# Changing a Three-Helix Minibinder One Residue at a Time

The target is the contact-dependent growth inhibition system immunity protein from *Hymenobacter*.

Target sequence: MSFQELYPRLWNFFCAYFPDADFDNLTDEAVVARYKADARASEVDRAVAELDRLLADAAQWETAADDANRYFETPAEMRQWLLMVRKELTGSAPPLT

Starting binder sequence: SEAVRKEIEEWLEEIPADIEKLEKAVEKLEGEEAEEYREAIEEWKEKYEEYAAEFEAGGFDDAELEALKDKVYIVLMEVVQALRRVERALQ

A model of the two together, with the target as the first chain:
């Protein structure tokens, strides 16, 4: 299944919000805040649930980064970026597994 | 499930309204770009009609209803993203 089919909220969030960050002169944290302001709370909750699945699904990380127009040299950098997104979506540190 | 059904209903109402806005915006474009959007709009209308008919037919268990919600969400977001792109191109 495609990234869009597996992670529809993250697909929309990543590809609709992050590529414009440089045009709008926004940090990635501010991009997450913009998404939270636009989306219904129920959809933000679903995006967080998708993000928790994505954190365990490294095979999809290259596609997710490409959708956001982001480049990470290592998987550890990508993981830290995903954790930052989760923190900003929830307003708290991610839960430990 | 009542909350999920309500969300699907709202999105199925929003899709044709956003398609109408997109059609009007595309009228202001020219050339191959406009034609590509018109083709995409026809595909989105076909998906909309399919998903609306599925929703009207009913008979879903919870997993089937969530799958339909995701399909409707994807069409809505594709249309909204296209509208945003066309509106930026017209600035």
């Amino acid at each position: 299944m495609s990234f869009q089919e597996l992670y529809p909220r993250l697909w929309n969030f990543f590809c609709a919000y992050f590529p414009d960050a440089d045009f709008d002169n926004l940090t990635d944290e501010a991009v997450v805040a913009r998404y939270k302001a636009d989306a219904r709370a129920s959809e933000v909750d679903r995006a967080v649930a998708e993000l928790d699945r994505l954190l365990a699904d490294a095979a999809q990380w290259e596609t997710a980064a490409d959708d956001a127009n982001r480049y990470f040299e290592t998987p550890a950098e990508m993981r830290q970026w995903l954790l930052m997104v989760r923190k900003e979506l929830t307003g708290s540190a991610p839960p430990l597994t | 499930s009542e909350a999920v059904r309500k969300e699907i209903e709202e999105w199925l109402e929003e899709i044709p309204a956003d398609i109408e806005k997109l059609e009007k915006a595309v009228e202001k474009l020219e050339g191959e770009e406009a034609e590509e959007y018109r083709e995409a709009i026809e595909e989105w209308k076909e998906k909309y009609e399919e998903y609306a008919a599925e929703f009207e037919a009913g008979g879903f268990d919870d997993a089937e209803l969530e799958a339909l919600k995701d399909k409707v969400y994807i069409v809505l977001m594709e249309v909204v993203q296209a509208l945003r792109r066309v509106e930026r191109a017209l600035q």

All structures here are computed, not measured, and the effect of each substitution was inferred from how a structure prediction model scored the interface.

## 1. Glutamate 7 to leucine

The first variant changed glutamate 7 to leucine in helix 1 of the starting design, which served as the first running best. The variant is much less likely to bind, by the model, and the starting design was kept. Glu7 had formed a hydrogen bond to target Ser42, although its negative charge also lay close to target Glu43. With leucine, the model settled on no trustworthy docked arrangement, so there were no new contacts to read. A likely reason is that leucine, being nonpolar, cannot replace the hydrogen bond.

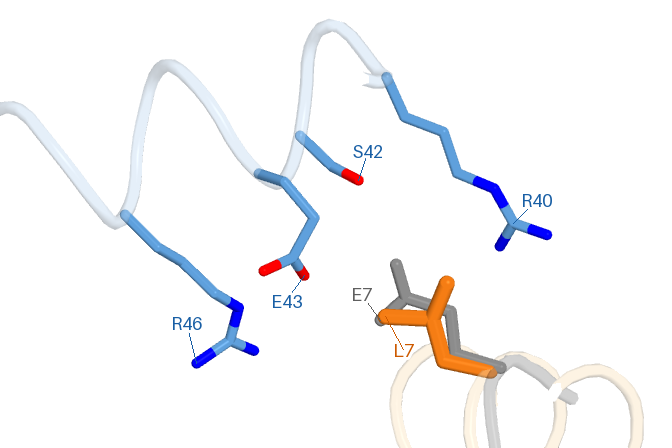
Glutamate 7 to leucine, laid onto the earlier design's pose, near target Arg40, Ser42, Glu43 and Arg46; the old side chain is gray, the new one orange and the target blue. Dashes in these pictures mark polar contacts in a single prediction; the description keeps to bonds found in a majority of the models.

## 2. Lysine 69 to leucine

This variant replaced lysine 69, in helix 3, with leucine. It is superior to the running best by the score, and leucine 69 was carried forward. Lys69 had formed a salt bridge with target Glu43 and lain against target Arg46, but its positive charge also sat near those of target Arg9 and Arg46. Leu69 made only light contact with these residues. Elsewhere, binder Glu7 gained a salt bridge with Arg46, and binder Trp11 came to rest on target Arg40. Removing a positive charge from beside two arginines probably outweighed the lost salt bridge.

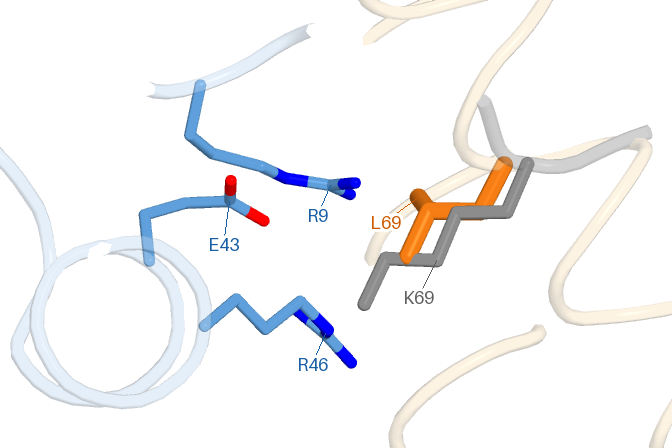
Lysine 69 to leucine, with target Arg9, Glu43 and Arg46.

## 3. Aspartate 70 to glutamine

Here aspartate 70, the next residue along helix 3, became glutamine. Predicted binding is far weaker, and aspartate was retained. Asp70 had packed on target Pro8 and formed a salt bridge with target Arg9. Gln70 still packed on Pro8 and its side chain gained a hydrogen bond to the backbone of target Glu5, but the salt bridge was gone. Binder Trp11 also lost its packing on target Arg40. The likeliest explanation is that neutral glutamine cannot offer Arg9 the negative charge that aspartate did.

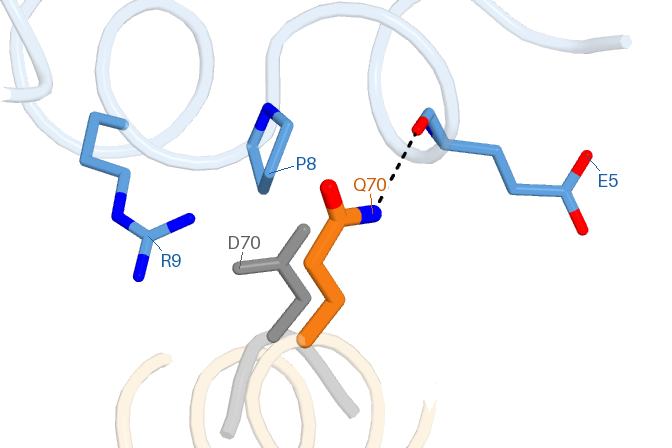
Aspartate 70 to glutamine, with target Glu5, Pro8 and Arg9.

## 4. Arginine 88 to glutamate

This variant reversed a charge near the end of helix 3, from arginine 88 to glutamate. The score was essentially unchanged, so the running best stayed as it was. Arg88 had formed a salt bridge with target Asp20, whereas Glu88 placed a like charge near it. In the variant's model, binder Arg84 formed its own salt bridge with Asp20, along with a hydrogen bond to the backbone of target Ala16. These gains may have offset the loss at position 88.

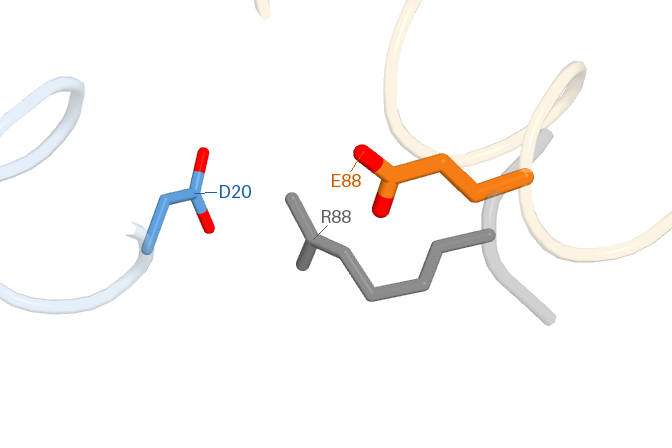
Arginine 88 to glutamate, with target Asp20.

## 5. Tyrosine 73 to leucine

Tyrosine 73, in helix 3, was changed to leucine. The substitution is expected to hurt badly, and tyrosine was kept. In the running best, Tyr73 packed against target Pro8, Arg9, Asn12 and Glu43, and also formed a hydrogen bond to Asn12. The model could not place the leucine variant with any confidence. Leucine has neither an aromatic ring nor a hydroxyl group, so it probably could not stand in for tyrosine in either role.

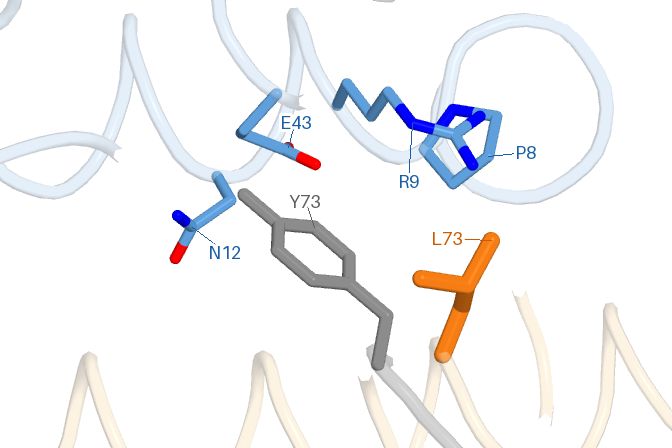
Tyrosine 73 to leucine, with target Pro8, Arg9, Asn12 and Glu43.

## 6. Valine 75 to leucine

This variant exchanged valine 75 for leucine, a slightly larger nonpolar residue, in helix 3. The modelled interaction was no stronger or weaker to any meaningful degree, and valine remained. Neither side chain made a steady contact with the target. That probably explains the flat result: a modest change in size at a position away from the interface has little to act on.

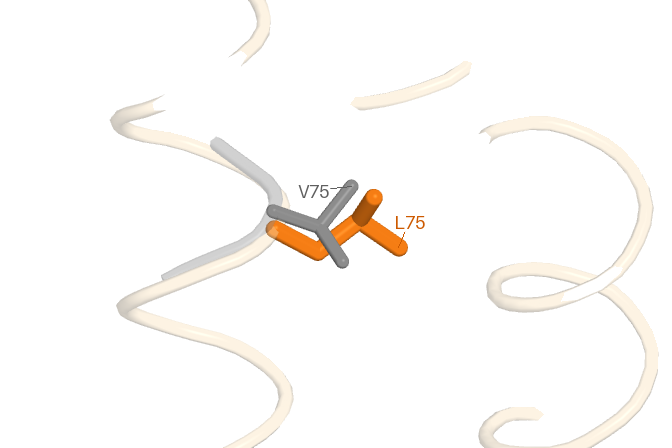
Valine 75 to leucine, with no target residue close enough to be drawn.

## 7. Glutamine 81 to leucine

Glutamine 81, farther along helix 3, became leucine. The variant is inferior by the score, and glutamine stayed in the running best. Gln81 had packed on target Trp11 and Ala16 while forming a hydrogen bond to target Asn12. Leu81 kept only the packing on Ala16. Binder Arg84 gained a hydrogen bond to the backbone of Ala16, yet the result was still worse overall. The lost hydrogen bond is a plausible cause, since leucine's side chain cannot form one.

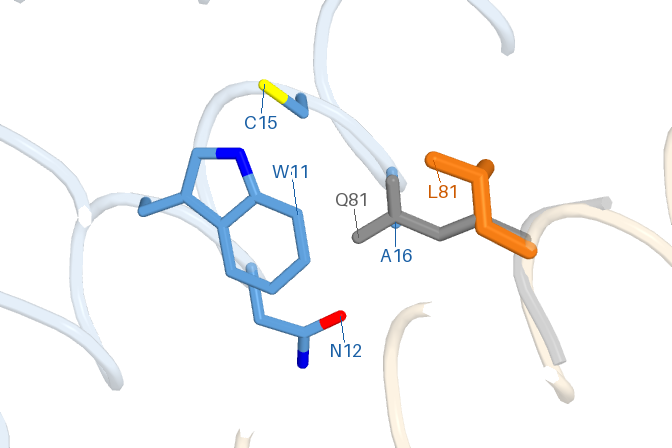
Glutamine 81 to leucine, with target Trp11, Asn12, Cys15 and Ala16.

## 8. Glutamate 78 to alanine

This variant cut glutamate 78, in helix 3, back to alanine. By the model, it is about as likely to bind as the running best, which was left unchanged. Glu78 had formed a hydrogen bond to target Gln4 and packed on target Trp11. Ala78 only grazed Trp11, and binder Trp11 lost its packing on target Arg40. The contacts alone would suggest a penalty, so they do not explain the neutral result.

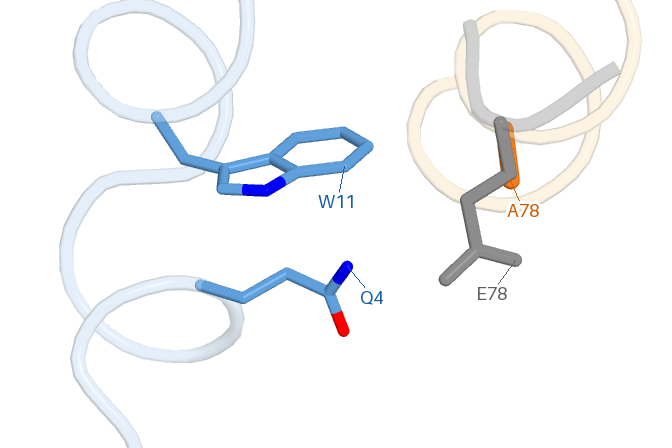
Glutamate 78 to alanine, with target Gln4 and Trp11.

## 9. Tyrosine 73 to tryptophan

Position 73 was tested again, this time with tyrosine changed to tryptophan. Predicted binding is much weaker, and tyrosine was kept once more. The running best still had Tyr73 packed among target Pro8, Arg9, Asn12 and Glu43, with its hydrogen bond to Asn12. The tryptophan variant gave no reliable docked arrangement. Tryptophan is aromatic, but it is bulkier than tyrosine and lacks the hydroxyl group, so an aromatic ring alone is probably not enough here.

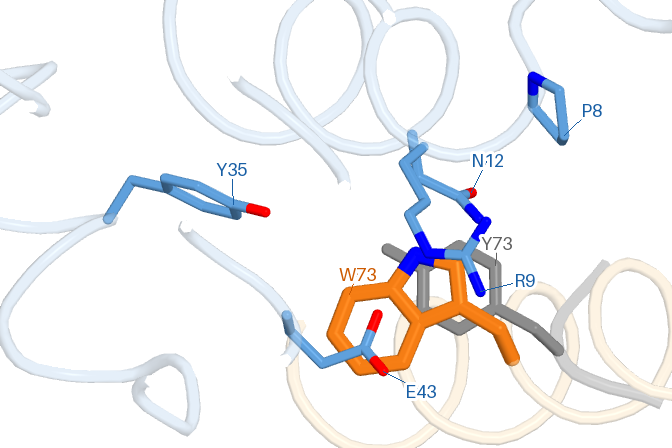
Tyrosine 73 to tryptophan, with target Pro8, Arg9, Asn12, Tyr35 and Glu43.

## 10. Tyrosine 73 to histidine

The next variant placed histidine at position 73 instead of tyrosine. It is far less likely to bind, by the model, and was not carried forward. Again, the model found no pose it could trust, leaving nothing dependable to compare with Tyr73's packing and its hydrogen bond to target Asn12. Histidine is aromatic and polar, but it is smaller than tyrosine. It may therefore have been unable to fill the same space.

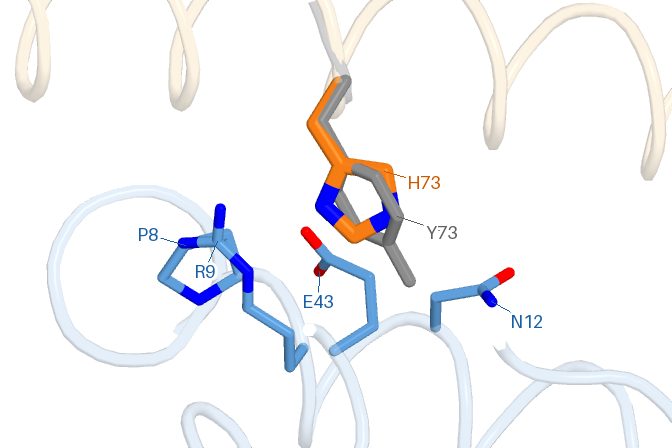
Tyrosine 73 to histidine, laid onto the earlier design's pose, with target Pro8, Arg9, Asn12 and Glu43.

## 11. Isoleucine 74 to proline

Isoleucine 74, within helix 3, was changed to proline. The substitution is expected to hurt greatly, and isoleucine was retained. Ile74 had packed on target Gln4 and Pro8, a nonpolar side chain lying partly against another nonpolar one. The proline variant had no dependable docked pose. Proline tends to disrupt helices, so the damage may well have reached beyond this one side chain to its neighbors in helix 3.

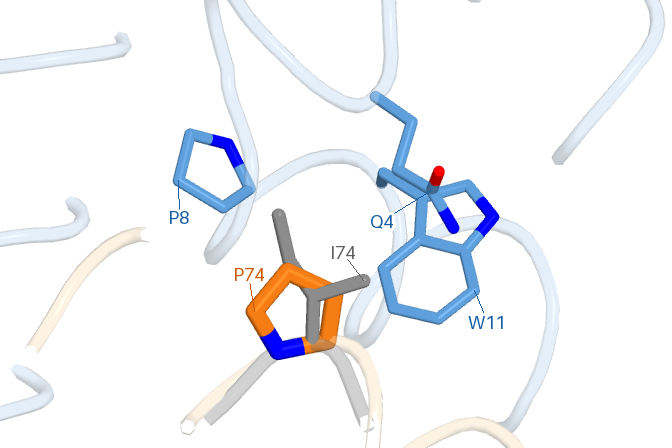
Isoleucine 74 to proline, laid onto the earlier design's pose, with target Gln4, Pro8 and Trp11.

## 12. Glutamate 7 to glutamine

This variant returned to position 7 in helix 1, changing glutamate to glutamine. The substitution is expected to help, and glutamine 7 joined leucine 69 in the running best. Glu7 had formed a hydrogen bond to target Ser42 and a salt bridge with target Arg46, but with its charge close to target Glu43. Gln7 instead formed a hydrogen bond to target Arg40, while binder Trp11 lost its packing on that arginine. Glutamine probably gained by removing the repulsion from Glu43 while staying polar, which leucine did not.

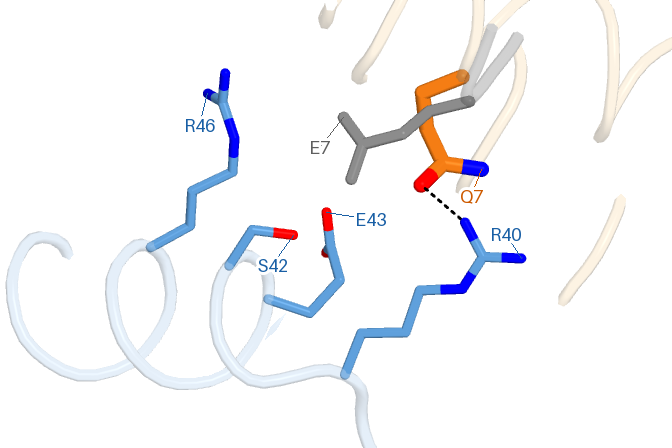
Glutamate 7 to glutamine, with target Arg40, Ser42, Glu43 and Arg46.

## 13. Tryptophan 11 to tyrosine

Tryptophan 11 of the binder, in helix 1, became tyrosine. The modelled interaction gets stronger, and tyrosine 11 was carried forward. Trp11 had packed on target Glu43. Tyr11 formed a hydrogen bond to Glu43 and packed on target Arg40. Around it, Gln7 exchanged its hydrogen bond to Arg40 for one to Ser42, binder Glu14 gained a salt bridge with Arg40, and Tyr73 packed on Glu43. Tyrosine's hydroxyl group probably suits this charged, polar patch better than tryptophan's larger, more nonpolar side chain.

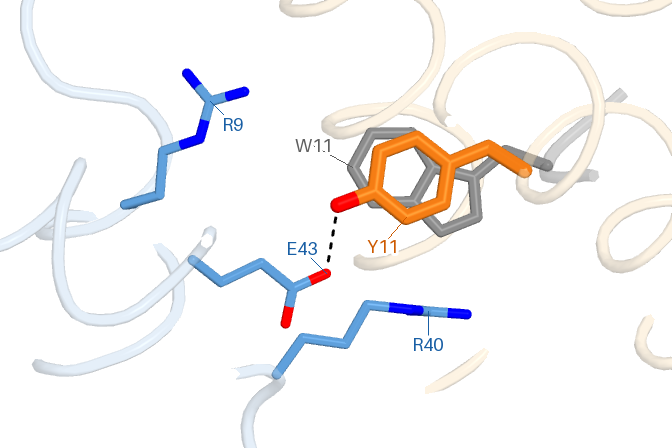
Tryptophan 11 to tyrosine, with target Arg9, Arg40 and Glu43.

## 14. Leucine 69 to methionine

This variant changed leucine 69 to methionine in helix 3. It scored level with the running best, which kept its leucine. Both side chains packed on target Arg46. Since both are uncharged, nonpolar and similar in size, the unchanged prediction is easy to rationalize.

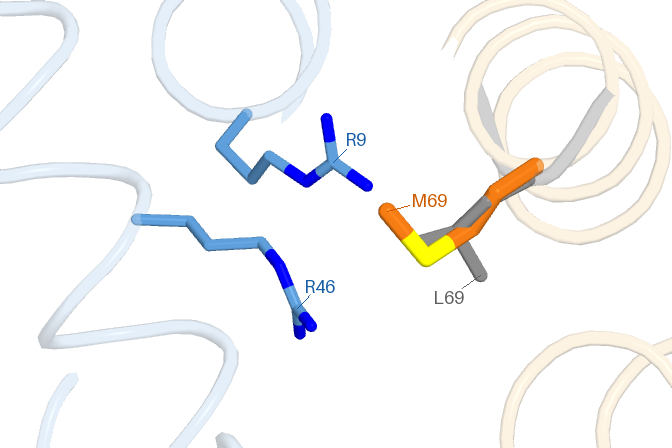
Leucine 69 to methionine, with target Arg9 and Arg46.

## 15. Aspartate 70 to glutamate

Here aspartate 70 became glutamate, which keeps the negative charge on a longer side chain. The variant is inferior to the running best by the score, so aspartate stayed. Glu70 preserved the salt bridge with target Arg9 and added one with Arg46. However, it lost the packing on target Pro8 and brought its charge near that of target Glu50. The extra length is the probable culprit, as the right charge was still present.

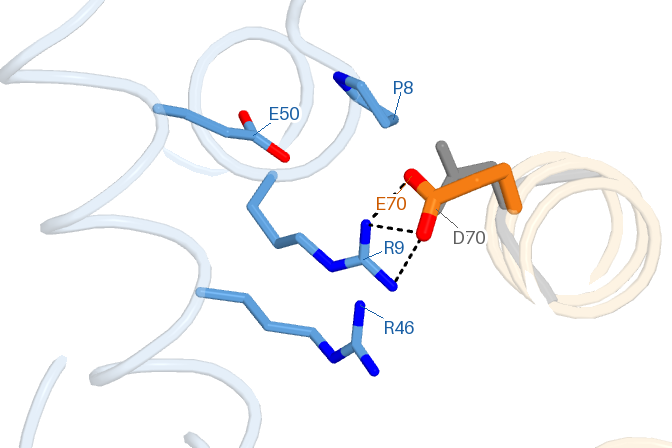
Aspartate 70 to glutamate, with target Pro8, Arg9, Arg46 and Glu50.

## 16. Glutamine 81 to phenylalanine

The last variant changed glutamine 81 to phenylalanine. Predicted binding is weaker, and glutamine was retained. Gln81's packing on target Trp11 and its hydrogen bond to target Asn12 both disappeared, leaving Phe81 with only a slight touch on Ala16. As with leucine, the new side chain could not form the hydrogen bond, and its greater bulk did not restore the packing.

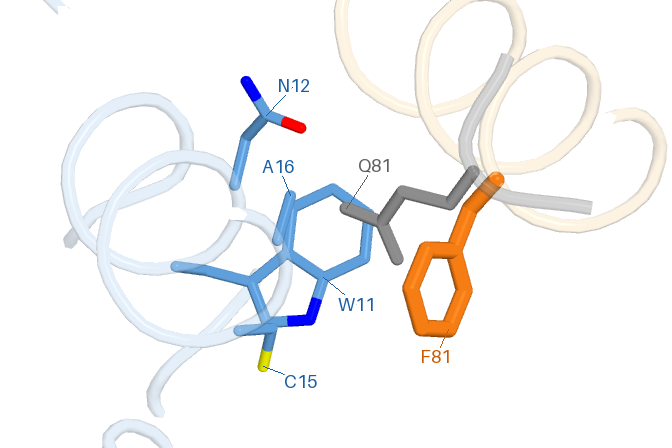
Glutamine 81 to phenylalanine, with target Trp11, Asn12, Cys15 and Ala16.

## The overall best design

The best design carries glutamine 7, tyrosine 11 and leucine 69. It is far superior to the starting design by the score, though whether it really binds is unknown.

Final binder sequence: SEAVRKQIEEYLEEIPADIEKLEKAVEKLEGEEAEEYREAIEEWKEKYEEYAAEFEAGGFDDAELEALLDKVYIVLMEVVQALRRVERALQ

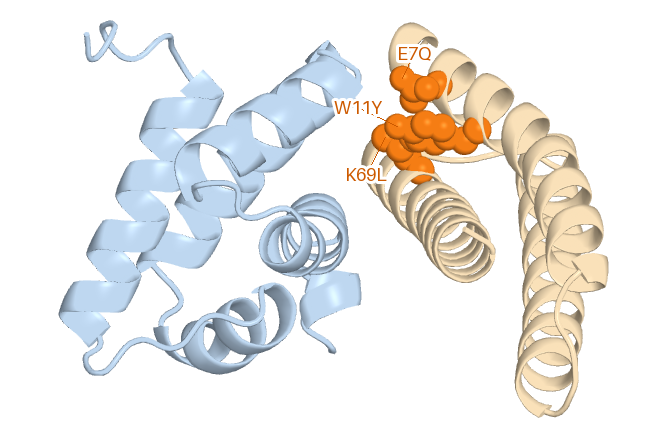
The whole final complex, with the target in pale blue, the binder in pale orange and the side chains that differ from the start as orange spheres.

## What this target wants from a binder

The predictions favor a helix 3 built around Tyr73, set among target Pro8, Arg9, Asn12 and Glu43. Leucine, tryptophan and histidine all failed badly there, so tyrosine should be kept. Position 70 needs a short, negatively charged side chain that can pair with Arg9 and still pack on Pro8: glutamine lost the charge, and glutamate lost the packing. Position 81 favors polar glutamine, which reaches Asn12, over leucine or phenylalanine. Isoleucine suits position 74, where proline should be avoided.

Near Arg9 and Arg46, position 69 favors an uncharged, nonpolar side chain, with leucine and methionine about equal, over lysine. In helix 1, position 7 favors a side chain that is polar but uncharged, close to Ser42 and Glu43. Leucine did badly there, though it was tried before position 69 had changed. Position 11 favors tyrosine over tryptophan, beside Arg40 and Glu43.

Other positions appear more forgiving. Glu78 could be trimmed, and Arg88 reversed in charge, with little predicted effect, the latter perhaps because Arg84 can also reach Asp20. In general, the predictions favor matching charge and size to each neighboring target residue, and they warn against placing like charges together or giving up a hydrogen bond for nonpolar bulk.